User: What surface does this minibinder cover on its target, the TetR-like C-terminal domain-containing protein from Actinomycetes?

Target: MFTHIVDLPFATAEAPPALQEAFGELRETVRPLVRDDETEADLEALTEVFWGGLHGLVTLTRNGRFRPEHHDRRMALLLDRLSR

Starting design: MSEEARREIIRDIARSLFVIAEGSEEEIERKAEELIEKAKRGLDEEERREVEEAGERVKRAIREAEPEDRRDIFIAFAGRLLGFFLEAAEAAEQ

Modelled complex:
């Protein structure tokens, strides 16, 4: 199978359809934050960074790896850095 | 809406992610519905309609997904909702 890497809606074509759709929704939310000198590949990567950041916050909190008192601060920093 | 109210809604959304980290996959659809209602408190009428439409797609997606995928879908949706408040927070901080 051949696909253009920039045109892929998700990193793997084997991702469940519901997950591909959710990623696409997230991409469109991130698109306005992409800078003038950034490409579609940068948009894809930034979307993965945001989703990965949210996943990491959830997973590492679930596994007890994070200081509880930093929860609100971690989220605020993630959102602040994403929107700059 | 006041800046305090906006920050409180953002914190509520963020804390829903924490609750989901400890919750069962059986409850994820119900938690998604609760999150939608929280987010709507901070949105104008056009944004509320958009969130309701997206919320129905997400609830269907969660229902149809394998249990192990449901939390990932919820996390992406929470990110989408946070997006409505990122742009406004940016403007308020300038």
């Amino acid at each position: 199978m051949f696909t253009h890497i920039v045109d892929l809606p998700f990193a793997t074509a084997e991702a469940p359809p519901a997950l591909q759709e959710a990623f696409g929704e997230l991409r469109e939310t991130v698109r306005p934050l992409v800078r003038d000198d950034e490409t579609e590949a940068d948009l894809e990567a930034l979307t993965e960074v945001f989703w990965g950041g949210l996943h990491g916050l959830v997973t590492l909190t679930r596994n007890g790896r994070f200081r509880p008192e930093h929860h609100d601060r971690r989220m605020a920093l993630l959102l602040d850095r994403l929107s700059r | 809406m006041s800046e305090e109210a906006r920050r409180e809604i953002i914190r509520d959304i963020a804390r829903s992610l924490f609750v989901i980290a400890e919750g069962s996959e059986e409850e994820i659809e119900r938690k998604a519905e609760e999150l939608i209602e929280k987010a709507k408190r901070g949105l104008d009428e056009e944004e509320r309609r958009e969130v309701e439409e997206a919320g129905e797609r997400v609830k269907r997606a969660i229902r149809e997904a394998e249990p192990e995928d449901r939390r990932d879908i919820f996390i992406a949706f929470a990110g989408r909702l946070l997006g409505f408040f990122l742009e406004a927070a940016e403007a308020a901080e300038q």

Reply: It covers a mostly helical face, with hydrophobic target residues such as W51, L54, V58 and M75 bordered by the charged E25, R62 and D72. The binder's first and fourth helices make most of the contact. All structures here, and all gains, losses and ties, are computed rather than measured.

User: Does the mutant with F18Y and G83I lose affinity?

Reply: No, it is predicted to gain affinity. In the binder's first helix, Y18 keeps phenylalanine's packing against target T61 and H71, adds L57, and hydrogen-bonds to R74 and the H71 backbone. In the fourth helix, glycine hardly reached target T29, whereas I83 rests on T29, V30 and F50. Either edit could explain the gain, and both carry forward.

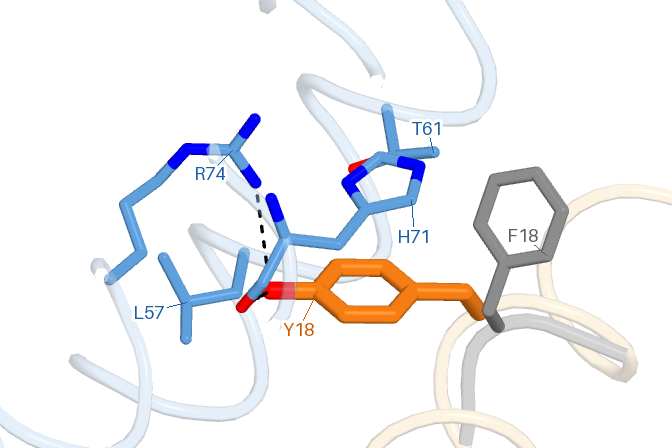
F18Y beside target L57, T61, H71 and R74, with the old side chain gray, the new one orange and target residues blue. Only one of the repeated predictions is pictured each time, with dashes for its possible hydrogen bonds; the text goes by what most predictions agree on, which may be fewer bonds.

User: Should R80H with E87W keep, gain or lose binding?

Reply: It is likely to lose a great deal. Both sit in the fourth helix. R80 lay along target E25, L26 and T29, forming a salt bridge with E25; the shorter histidine reaches only T29. Position 87 trades target L33 for P32. Lost reach at 80 may matter, but the effects aren't separated.

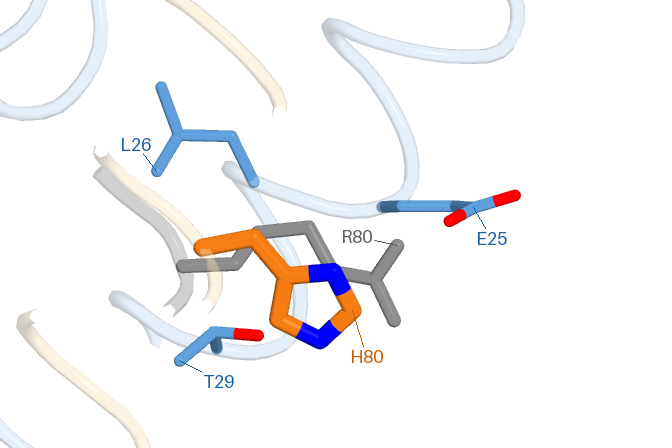
R80H with target E25, L26 and T29.

User: Does A61L make it bind better?

Reply: Yes, predicted binding goes up. This third-helix alanine only grazed target A18, while leucine packs against A18, E21 and A22, probably filling spare room. Binder R60 also gains a salt bridge to target E21, though Y18 loses its bond to R74. A61L joins the best design so far.

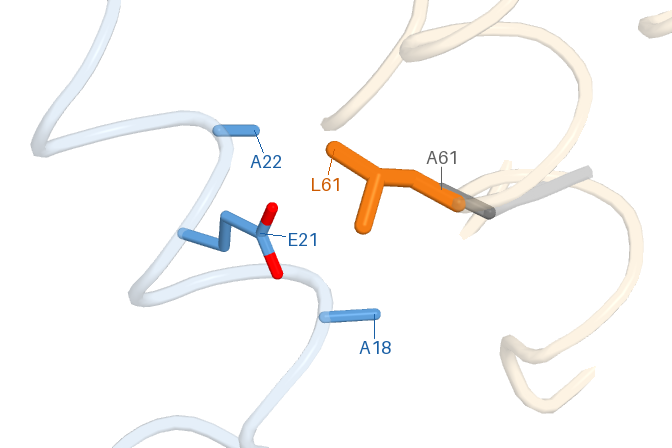
A61L with target A18, E21 and A22.

User: Judge L61A with I83A: does binding drop?

Reply: Yes, it drops sharply in the prediction. Position 61 again only grazes target A18, and the binder's R60 salt bridge disappears. A83 still touches target T29, V30 and F50 but misses L33, which I83 had come to reach. Shrinking both side chains probably leaves the interface underfilled.

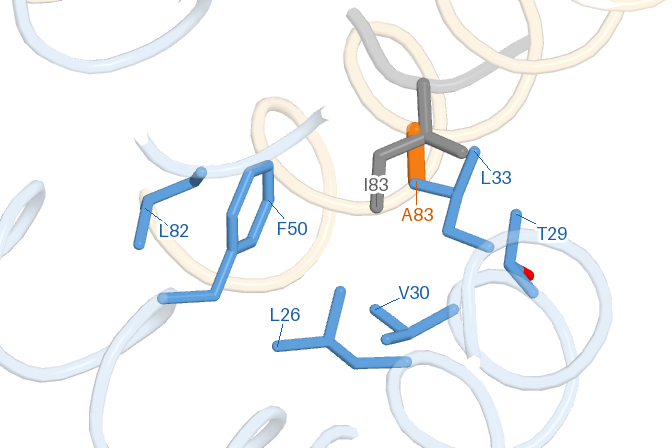
I83A with target L26, T29, V30, L33, F50 and L82.

User: Would I regret ordering E56R with I83A?

Reply: Probably; predicted binding gets worse. Third-helix position 56 has no lasting target contact as either residue, while A83 again loses target L33. That points toward the alanine without isolating it.

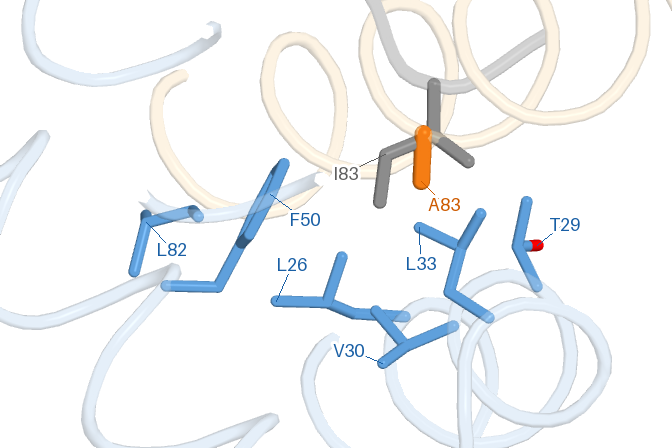
I83A amid target L26, T29, V30, L33, F50 and L82.

User: Does R57K with E90H lose affinity?

Reply: No, modelled affinity is preserved, so the best design so far stands. Lysine keeps the third helix's salt bridge to target E25, suggesting either positive side chain serves. Fourth-helix position 90 only brushes target S83 either way.

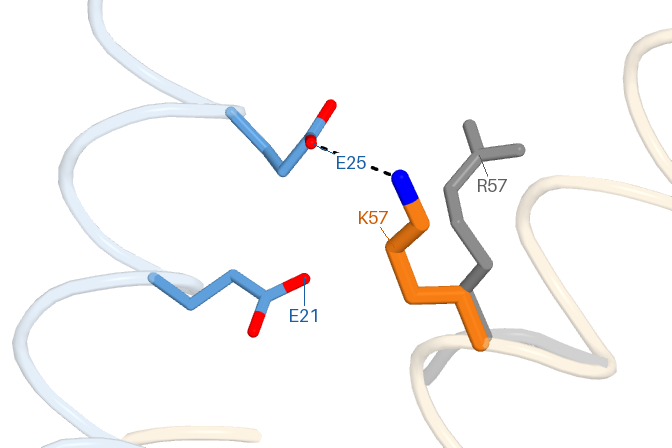
R57K with target E21 and E25.

User: What is expected of A65S with I83A?

Reply: It is likely to lose binding. Loop position 65 skims target A18 before and after, but A83 gives up target V30 and L33. Every mutant carrying I83A has fared worse, suggesting this hydrophobic patch needs a larger side chain.

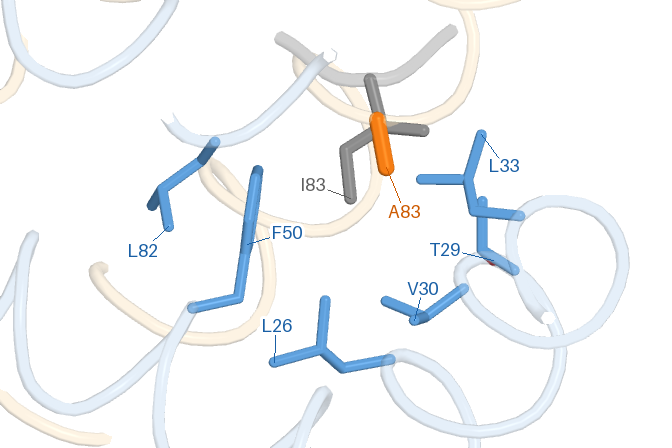
I83A beside target L26, T29, V30, L33, F50 and L82.

User: Do A21I and D69P together improve binding?

Reply: No, predicted binding stays about the same, and neither is kept. In the loop, I21 still packs against target V58 and R62 but loses alanine's backbone hydrogen bond to R62. In the fourth helix, P69 keeps target L19 and adds P16. The changes may offset each other.

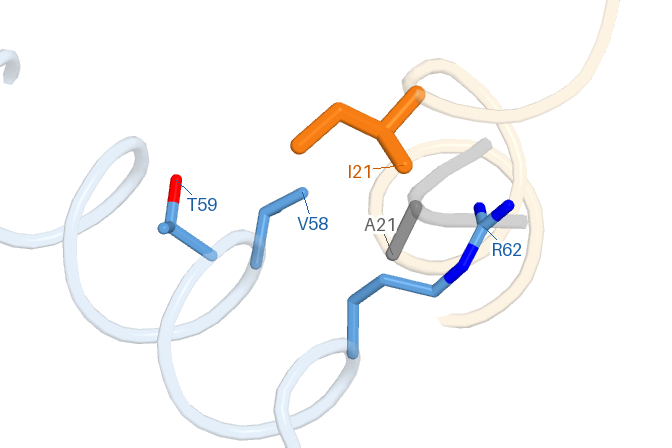
A21I with target V58, T59 and R62.

User: Judge R80M: does binding drop?

Reply: No, it holds steady in the model, and arginine stays. Methionine loses the salt bridge to target E25 and a hydrogen bond to T29, yet still lies along E25, L26 and T29. Length and packing therefore seem more important than charge, consistent with the histidine mutant.

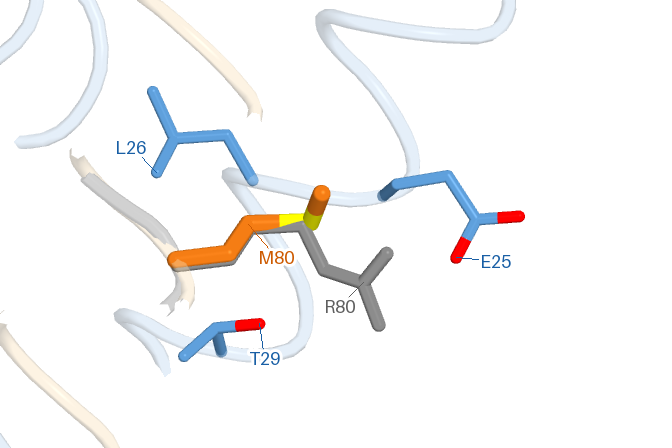
R80M with target E25, L26 and T29.

User: Would I regret V19K with I20V?

Reply: No, the pair improves predicted binding, and both carry forward. In the first helix, position 19 makes no steady target contact either way, while V20 meets target V58, which isoleucine didn't. Binder A21 leaves V58, and Y18 regains its bond to target R74. The helix may sit better, but neither edit can take sole credit.

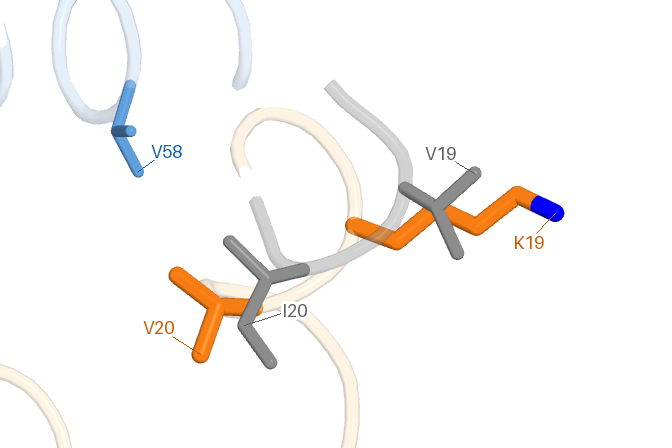
I20V and V19K with target V58.

User: Does E22L lose affinity?

Reply: Yes, predicted affinity is lost. This loop glutamate had no stable target contact, and leucine only brushes target T61 and R62. Meanwhile binder Y18 loses target L57 and its hydrogen bonds to H71 and R74, so the cost is probably indirect.

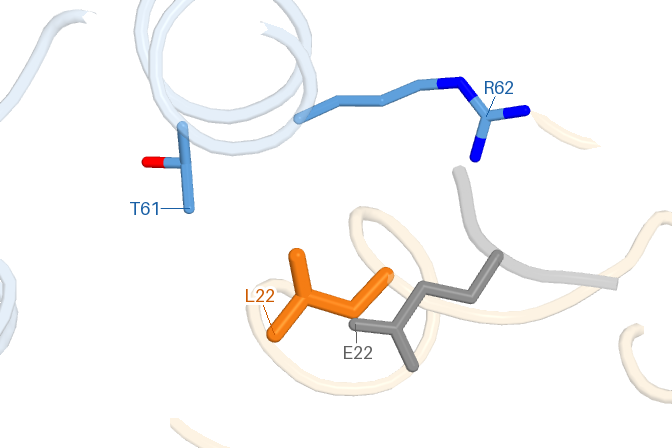
E22L with target T61 and R62.

User: Should E87R keep, gain or lose binding?

Reply: It is likely to keep it, and isn't adopted. Glutamate skimmed target T29, P32 and L33; arginine packs against P32 and L33. This edge position appears to tolerate either charge.

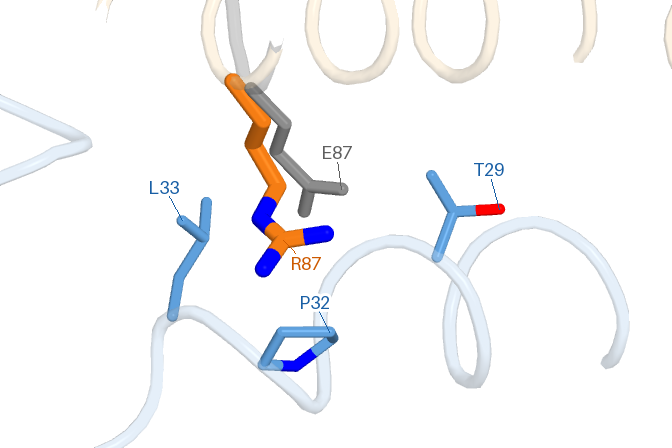
E87R with target T29, P32 and L33.

User: Does the binder edit E25D help?

Reply: No, computed binding stays about the same, so it is left out. Neither acidic side chain at this second-helix position holds a contact with the target.

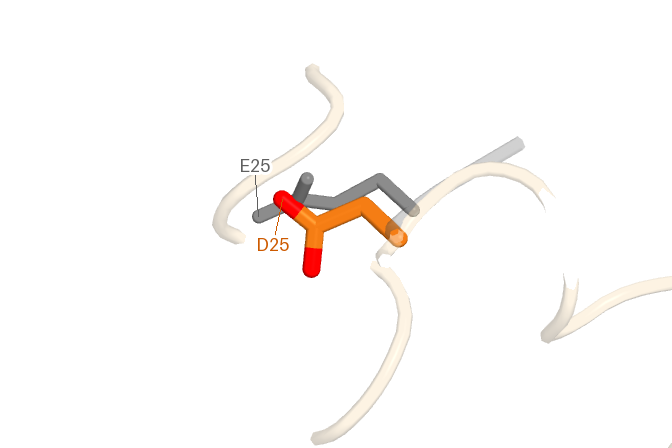
E25D, with no target residue near enough to draw.

User: Judge Y18R: does binding drop?

Reply: Yes, predicted binding drops steeply. Arginine keeps only target H71, losing L57, T61 and tyrosine's hydrogen bonds. Binder R15 also loses its salt bridge to target D72. The site seems to need a ring, and a positive charge may be unwelcome near target R74.

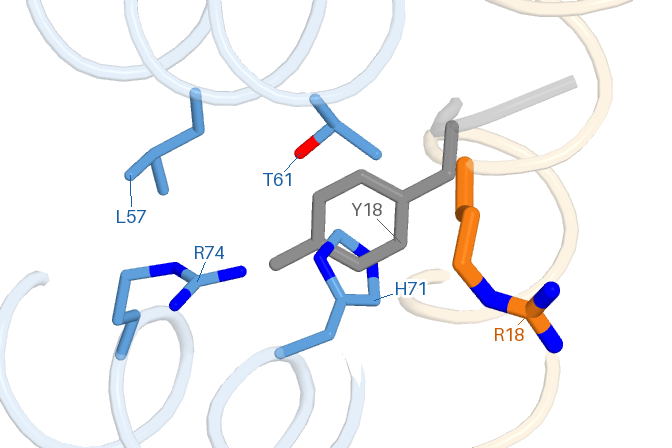
Y18R with target L57, T61, H71 and R74.

User: Would I regret E22L with E87R?

Reply: Probably; modelled binding gets worse. R87 again packs against target P32 and L33, while L22 skims T61 and R62 and binder Y18 again loses its hydrogen bonds. Given the single mutants, E22L is the likely cause.

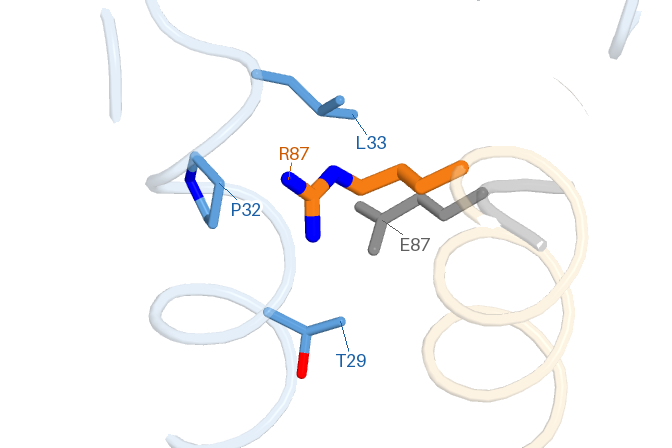
E87R beside target T29, P32 and L33.

User: Does A14L lose affinity?

Reply: Yes, it is predicted to lose a lot. Both residues at this first-helix position touch target M75, but with leucine, binder R11 and R15 leave target D72 and Y18 leaves L57. The extra bulk probably pushes the helix away.

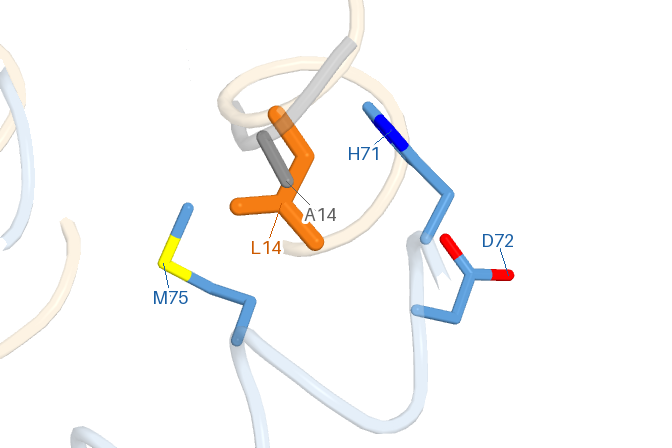
A14L with target H71, D72 and M75.

User: What is expected of E68S?

Reply: It is likely to keep binding about the same, and isn't adopted. Neither glutamate nor serine at this fourth-helix position engages the target steadily.

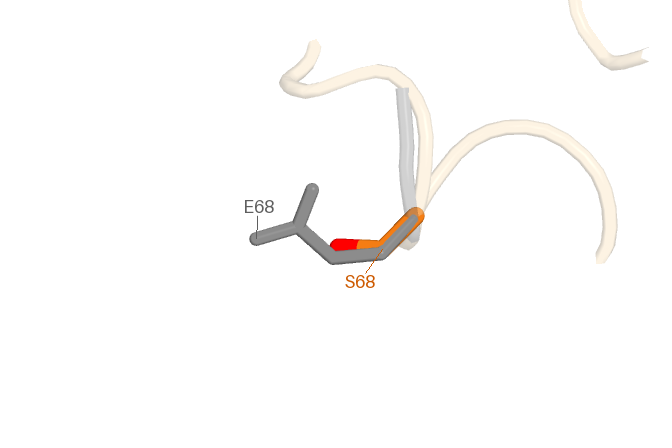
E68S, with no target residue close enough to draw.

User: Which design is best overall, and what does this target want?

Reply: The best carries F18Y, V19K, I20V, A61L and G83I. It is predicted to bind far better than the start, with a confidently modelled interface.

Final design: MSEEARREIIRDIARSLYKVAEGSEEEIERKAEELIEKAKRGLDEEERREVEEAGERVKRLIREAEPEDRRDIFIAFAGRLLIFFLEAAEAAEQ

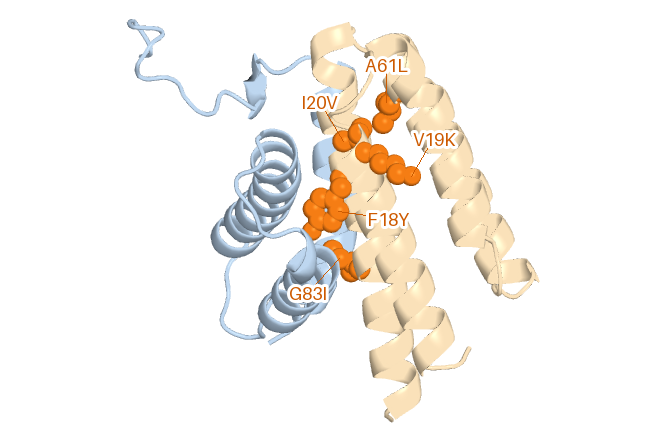
The final complex, with the target pale blue, the binder pale orange and side chains that differ from the start as orange spheres.

The predictions favor tyrosine at binder position 18, against target L57, T61 and H71, and sizeable hydrophobic residues at 61 and 83, covering target A18 and A22 and the patch around V30, L33 and F50. They favor a small residue at 14, a long one at 80, and the K19 and V20 pair. Binder D72, I75 and A76 cover the region around target W51, and R15 and R57 supply salt bridges, though the need for these is untested.

They disfavor bulk at binder position 14, arginine at 18, leucine at 22, alanine at 61 or 83, and H80 combined with W87. Added size appears to help where the target leaves room, and to hurt where it disturbs the first helix's contacts.